Designing a minibinder against a bacterial peroxiredoxin

The surface covered by this binder combined the exposed edge of a beta sheet with the face of a neighbouring helix. It belonged to a bacterial peroxiredoxin, and the binder was a small protein of 93 residues. All the structures and binding effects here were computed, and none was measured.

The target sequence: MSKDPDKLGIFVTNPQYMTHLMKIVEAAQRAGKKVKIFLTFKAIHLTKHSEFAKLVKMVPEEDLAICADSYVCEGFDVDTDIPAGMSPKQMRTQAFHGELLSQCGKYIVL

The starting binder: SLLDEFREFVREVAEKKGKSEDEILESAIEKAAEIIEESEGNTIVVDPDELDEEEVGIVFDLLILWISRGEGELRNESREEIKEKLREEIRNN

Backbone model:
Amino acid sequence: MSKDPDKLGIFVTNPQYMTHLMKIVEAAQRAGKKVKIFLTFKAIHLTKHSEFAKLVKMVPEEDLAICADSYVCEGFDVDTDIPAGMSPKQMRTQAFHGELLSQCGKYIVL
Amino acid sequence: SLLDEFREFVREVAEKKGKSEDEILESAIEKAAEIIEESEGNTIVVDPDELDEEEVGIVFDLLILWISRGEGELRNESREEIKEKLREEIRNN
């Protein structure tokens, strides 16, 4: 297993901070860092925020995921409510959180 | 570059708040150092409700600058040691 010192993990649990999430991603990218982002618990509601589509475009498909269990728990359908620009492969389990921890050298909890 | 945009952010916030750039920079350094000091290992936990909305971009740039320095491991650094290292990183970039 090899952690990438230029890859920053972001674990998002709170639905209130879309603007802060965008700002930290922008700051990381200005510094030449890649980001890997997992939305879980109530943070999956960020998928409905007006700025969410910008985030989807900013991050490679393999580096942005939504916790499928949390999505279902909050009343969304993992087959029919896939956010614009995302694919079904981005509806993930806690295994994605494990990938994030294994691939990133540092991480931020938001 | 990161530092060119960073310095512009500081200038813009200073103008908006009617304060010197040094006052704004030191305020952001203090907040970033507090966050870094309270963090454990390779994880930085941020509570955005504790951040000044106008200064948050500056604080995040400082957090990223900290993360980018060498090994970035927790060393039991004091708040003042963290602040001085942030100042050094700003001067050296």

In the starting model, binder residues 42 to 46 ran alongside the target's edge strand, making backbone hydrogen bonds to its Tyr107 and Val109. The binder's third helix laid Val56, Phe60 and Ile64 against the target helix. Each candidate was made from the best design so far, the working design, and compared with it. Mutated positions always belonged to the binder.

1. For binding to the target, Phe60→Met with Ile67→Val was predicted to be strongly detrimental. Phe60 had rested on the target's His20, Lys23 and Ile24, and Ile67 on its Leu8, Lys106 and Ile108. The candidate could not be placed reliably on the target. Losing a ring and shortening a second side chain may have left the helix too little support, and neither mutation was kept.

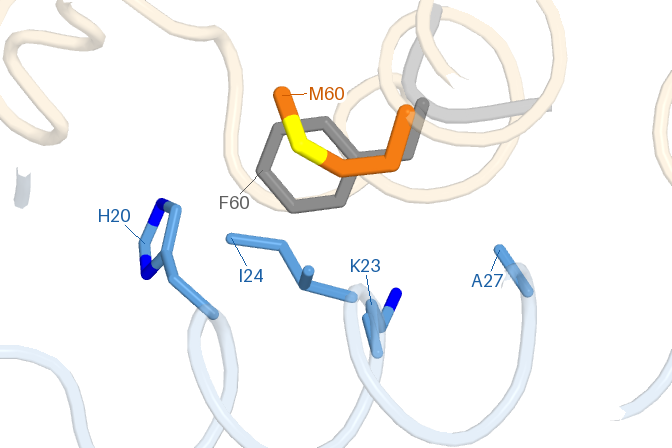
Phe60→Met, with the old side chain in gray, the new one in orange, and target residues His20, Lys23, Ile24 and Ala27 in blue. These views use one predicted model apiece and draw its polar contacts as dashes; the text goes by what most predictions agree on, which may be fewer bonds.

2. Leu51→Ile raised a flag for a large predicted affinity gain. Neither side chain made a lasting target contact from this loop, but the binder's Val56 now reached target His20. Moving the side chain's branch closer to the backbone may have adjusted how the loop and helix sat, although the contacts hardly explained so large an effect. This became the working design.

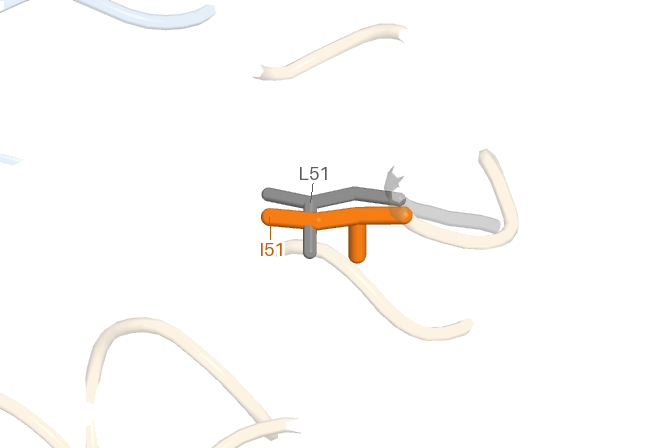
Leu51→Ile, with no target residue near enough to be drawn.

3. Basically, Phe60→His, Leu63→Ile and Gly70→Gln pushed predicted binding far downward. Phe60 had covered part of the target helix, Gly70 had made a backbone hydrogen bond to target Lys106, and Leu63 had lacked any steady target partner. No trustworthy bound arrangement emerged, so the responsible mutation could not be identified. The candidate was dropped.

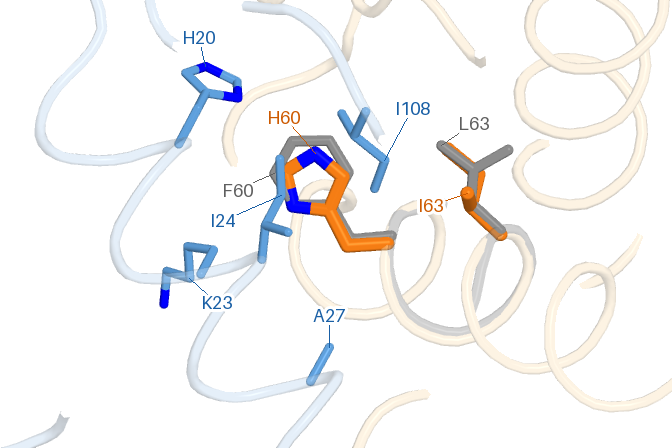
Phe60→His and Leu63→Ile, with target residues His20, Lys23, Ile24, Ala27 and Ile108.

4. The model's output for Val45→Trp with Gly70→Glu was essentially unaltered binding. Tryptophan lay against target Val109 just as valine had, and glutamate preserved the backbone hydrogen bond to target Lys106. The added bulk and charge found no new partners, and the working design stayed as it was.

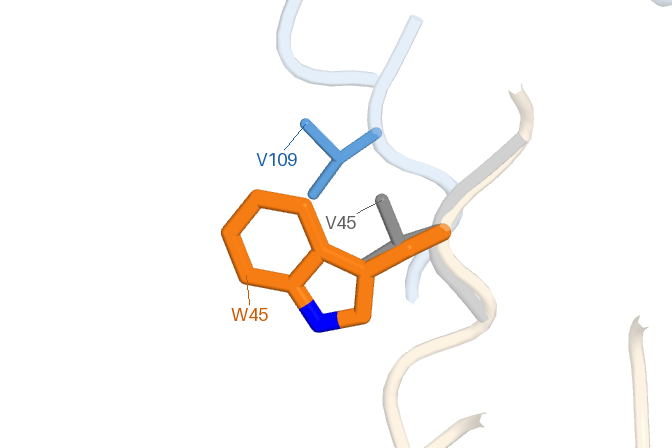
Val45→Trp beside target Val109.

5. For modelled binding, Ile64→Met with Gly70→Gln was beneficial. Ile64 had touched the target's Ala27 and Ala28, while methionine also reached Leu8, Ile24 and Ala31. A longer, flexible chain plausibly suited this nonpolar patch, where small alanines leave room. Position 70 lost its bond to target Lys106, and binder Thr43 slipped off target Tyr107. The separate effects were unresolved, and both mutations were carried forward.

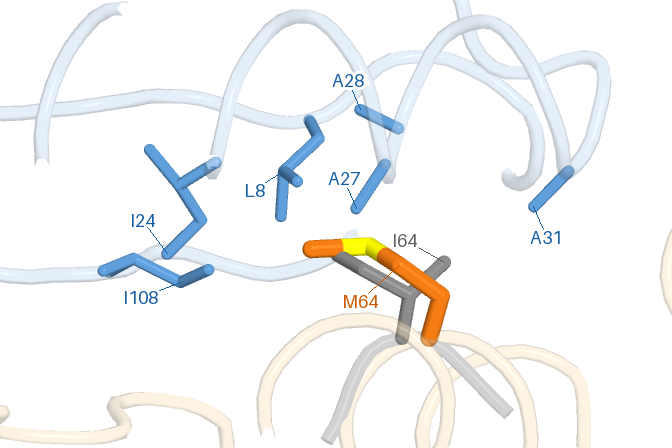
Ile64→Met among target residues Leu8, Ile24, Ala27, Ala28, Ala31 and Ile108.

6. Val45→Ser, Glu54→Asp and Phe60→His were flagged for a predicted affinity gain. Histidine gave up phenylalanine's contact with target Lys23, but stayed against Ile24 and His20 and hydrogen-bonded to the latter. Ser45 only grazed target Val109, and position 54 remained out of contact. Elsewhere, binder Thr43, Val46 and Leu74 picked up target Tyr107, His20 and Lys106 respectively, while Met64 lost target Ile24. A polar ring may have suited the partly polar site, though it was not tested alone. All three mutations were kept, so the histidine also seen in candidate 3 was acceptable in this setting.

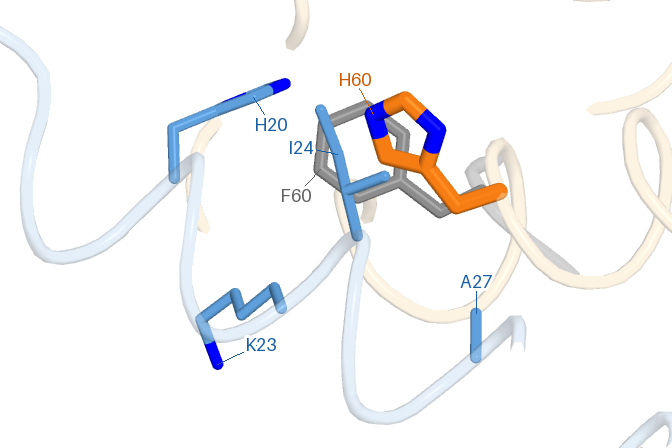
Phe60→His facing target residues His20, Lys23, Ile24 and Ala27.

7. In short, Ile51→Val with Val56→Asp drove expected binding sharply down. Val56 had leaned on target His20 and Lys23. Aspartate formed a salt bridge with the lysine but let go of the histidine, which the shortened residue 51 also stopped brushing. Even with another salt bridge, from binder Glu5 to target Arg30, charge pairing apparently could not replace nonpolar cover around His20. The pair was discarded.

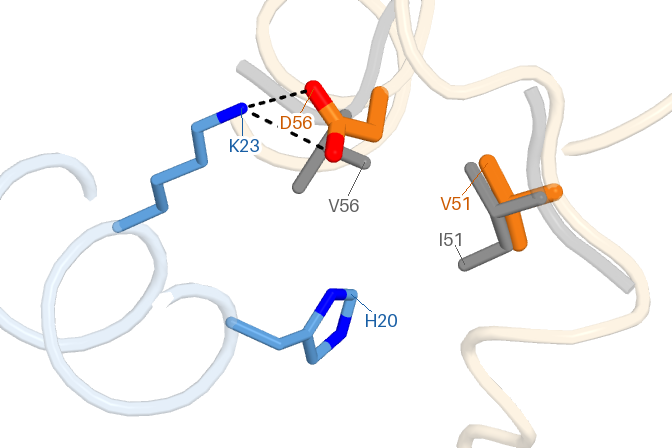
Val56→Asp and Ile51→Val, with target His20 and Lys23.

8. For Phe9→Glu, Asp49→Asn and Glu71→Ala, the model returned severely impaired binding. Asn49 kept the hydrogen bond to target Tyr17 but no longer nestled against it, and Ala71 lost a faint contact with target Lys106. Glu9 just reached target Arg30. These modest changes did not explain the size of the loss; perhaps replacing a nonpolar ring with a charge disturbed the binder's own fold. The working design stood.

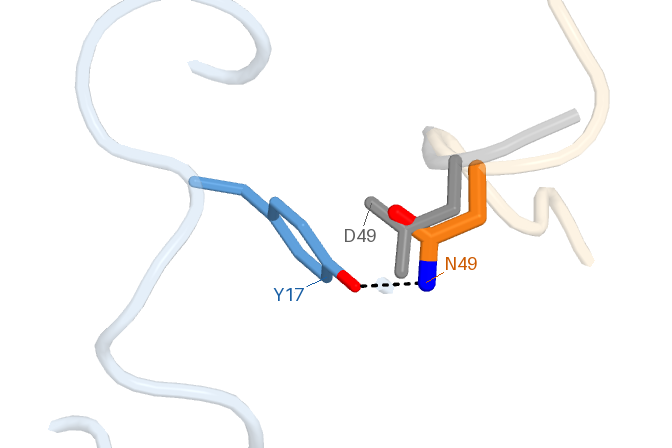
Asp49→Asn next to target Tyr17.

9. For binding, Phe9→Ile, Asn42→Asp and His60→Tyr were computed to be detrimental. Asp42 kept the backbone pairing and turned a hydrogen bond with target Lys106 into a salt bridge, while position 9 stayed off the target. Tyr60 still hydrogen-bonded to target His20, but its packing shifted from that residue to Lys23, and binder Val46 lost His20 too. The larger ring may have fitted less snugly. Nothing was retained.

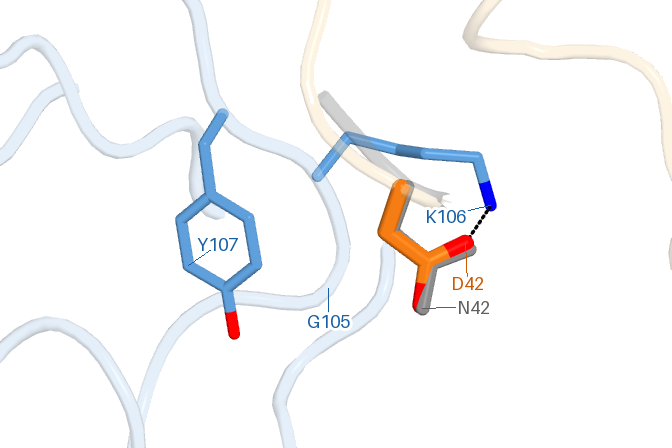
Asn42→Asp with target residues Gly105, Lys106 and Tyr107.

10. The flag on His60→Asp, Met64→Ile and Gln70→Ile was a large predicted affinity loss. Aspartate kept histidine's partners, but Ile64 withdrew from the target's Leu8, Ala31 and Lys33, and Ile70 no longer skimmed its Lys106. The binder's Ser68 also lost a hydrogen bond to target Lys33, and its Val46 left target His20. Shorter reach at 64 and a charge beside the target's nonpolar Ile24 were both plausible causes. The candidate was set aside.

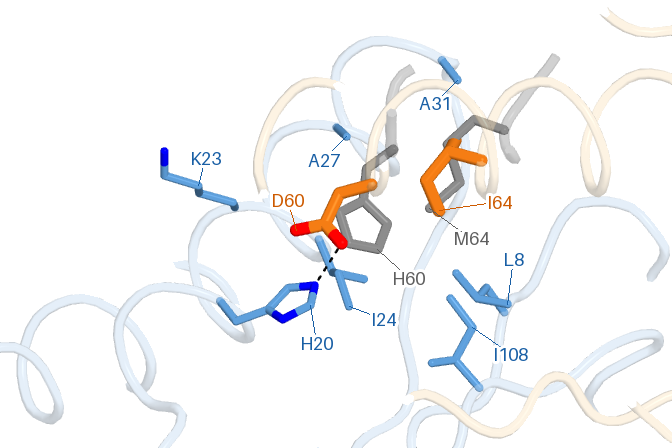
Met64→Ile and His60→Asp, with target residues including Leu8, His20, Ile24, Ala27 and Ala31.

11. Put simply, Val46→Ala sent predicted binding steeply downward. Valine had sat against target His20 and Leu110 while its backbone paired with Val109. Alanine barely reached Val109, and the binder's Ile44 lost its own backbone bond to that residue. This lone mutation suggested that valine, a branched residue that favors strands, helped hold the pairing together. Valine stayed.

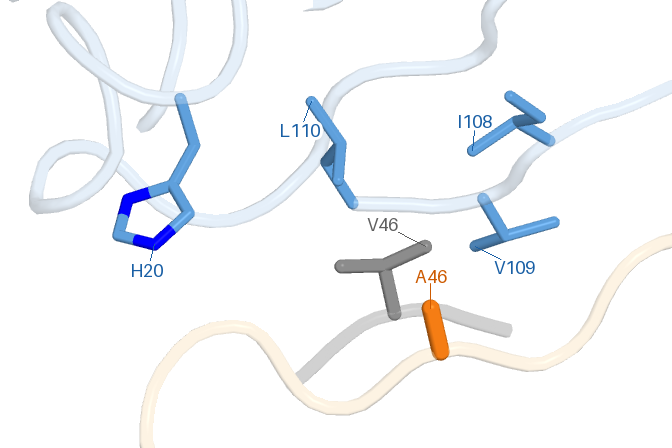
Val46→Ala with target residues His20, Ile108, Val109 and Leu110.

12. The model reported greatly impaired binding for Thr43→Trp with His60→Leu. Tryptophan extended threonine's contact with target Tyr107 to Phe11, Leu101 and Val109. Leucine, however, lay on target Lys23 and Ile24 and abandoned His20, hydrogen bond included. The binder's Val46 also lost His20, and its Leu74 lost target Lys106. Either the wider footprint failed to compensate or the bulky ring was itself a burden. Neither mutation went forward.

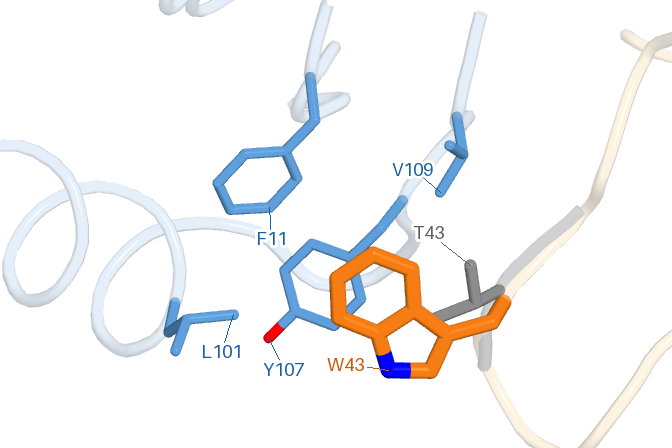
Thr43→Trp among target residues Phe11, Leu101, Tyr107 and Val109.

13. For expected binding, Val46→Met, Val56→Leu and Gln70→Met were highly detrimental. Leu56 kept valine's partners, and position 70 lost only a glancing contact. Met46, though, merely brushed the target strand and no longer paired with its Val109, while binder Pro48 came away from target Leu110. Together with the alanine result, this suggested that position 46 needed valine's shape as well as its nonpolar character. The working design was unchanged.

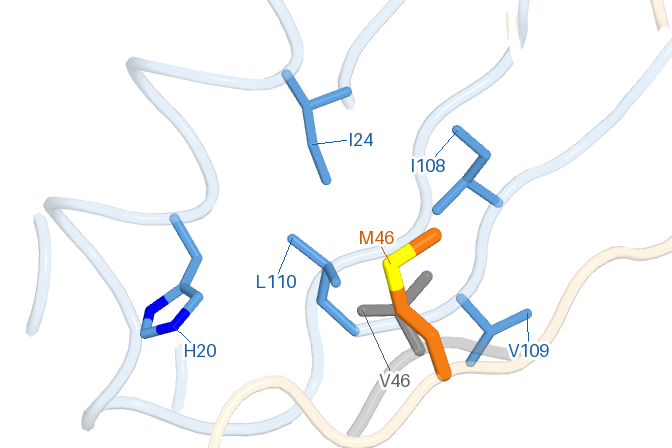
Val46→Met with target residues His20, Ile24, Ile108, Val109 and Leu110.

14. Ile44→Met was flagged as making little difference to predicted affinity. The backbone bonds to target Tyr107 and Val109 survived, and both Met44 and binder Val46 gained contact with target Ile108. This position seemed to work mainly through its backbone, at least with these two nonpolar side chains. Isoleucine remained.

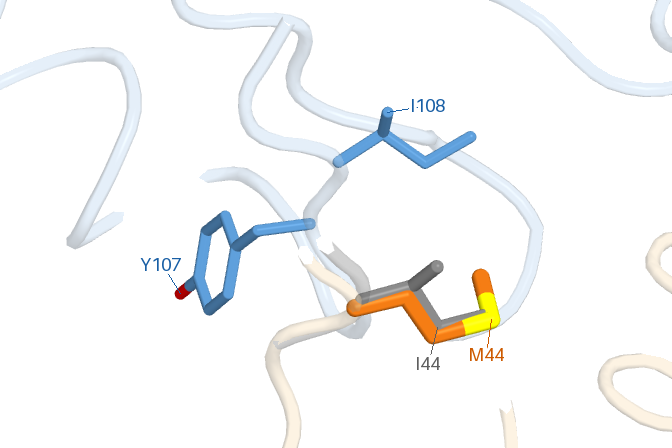
Ile44→Met beside target Tyr107 and Ile108.

15. Basically, Asn42→Asp, Ser45→Val and Leu74→Ala pushed computed binding a long way down. Asp42 again formed a salt bridge with target Lys106, and position 45 still only grazed target Val109. But Ala74 no longer lay against Lys106, and binder Gly72 lost its backbone bond to it. Enclosing this lysine may have mattered more than matching its charge, although aspartate itself could have contributed to the loss. The mutations were dropped.

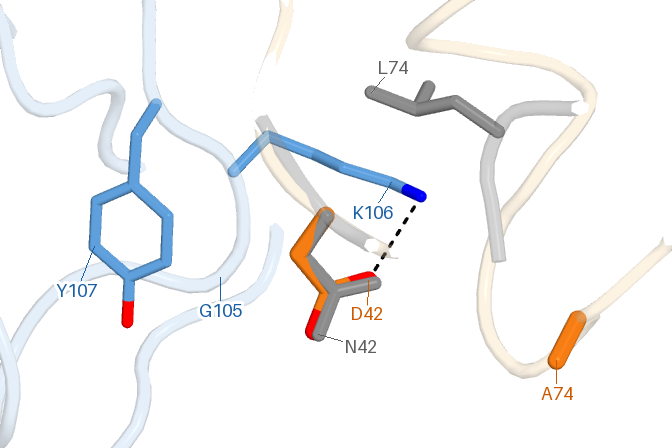
Asn42→Asp and Leu74→Ala, with target residues Gly105, Lys106 and Tyr107.

16. The model's answer for His60→Val was impaired binding. Valine touched target Ile24 and Ala27 but neither packed against His20 nor hydrogen-bonded to it. The binder's Val46 also lost His20, and its Met64 lost target Ala31. Made alone, this mutation supported the idea that histidine's reach and polarity were useful here, and histidine was kept.

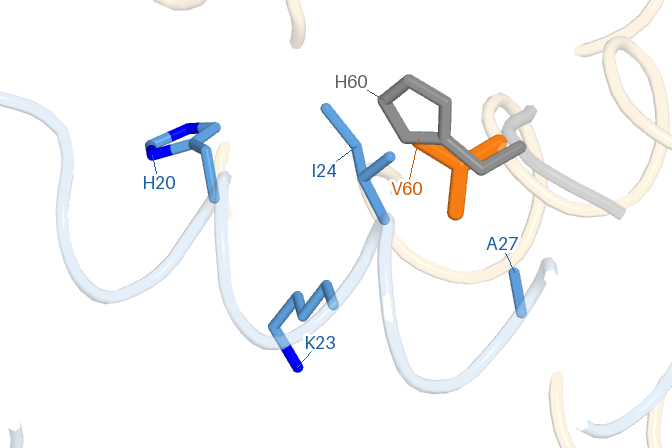
His60→Val facing target residues His20, Lys23, Ile24 and Ala27.

The best design overall was candidate 6, which carried Val45→Ser, Leu51→Ile, Glu54→Asp, Phe60→His, Ile64→Met and Gly70→Gln. It was predicted to bind far better than the starting binder, and its interface was modelled with confidence.

Its sequence: SLLDEFREFVREVAEKKGKSEDEILESAIEKAAEIIEESEGNTISVDPDEIDEDEVGIVHDLLMLWISRQEGELRNESREEIKEKLREEIRNN

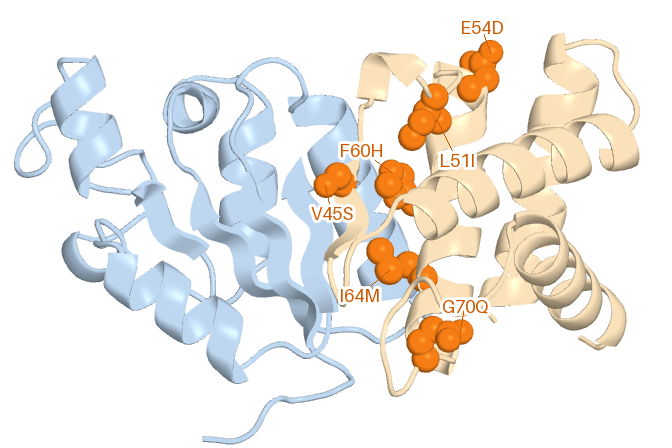
The whole final complex, with the target in pale blue, the binder in pale orange, and side chains that differ from the start as orange spheres.

So what did this target want? Along its edge strand, the predictions favored backbone pairing through binder positions 42, 44 and 46, with compact, branched valine at 46. Positions 44 and 45 were more forgiving. Against the target helix, they favored close cover of His20, with a nonpolar side chain at binder position 56 and a small hydrogen-bonding ring at 60. They also leaned toward long, flexible methionine at 64 and clearly preferred isoleucine to leucine at 51, despite its scant contact. Around the rim, the favored design set binder Pro48 and Asp49 against target Tyr17, Asp61 against target Arg30, Ser68 against target Lys33, and Asn42, Gly72 and Leu74 around target Lys106.

The predictions argued most directly against alanine at binder position 46 and valine at 60. With less certainty, because the mutations came in groups, they discouraged lengthening 46, shortening 64 or 74, and placing a charge at 9, 56 or 60. New salt bridges and larger rings did not rescue candidates that loosened the packing around the target's His20 or Lys106.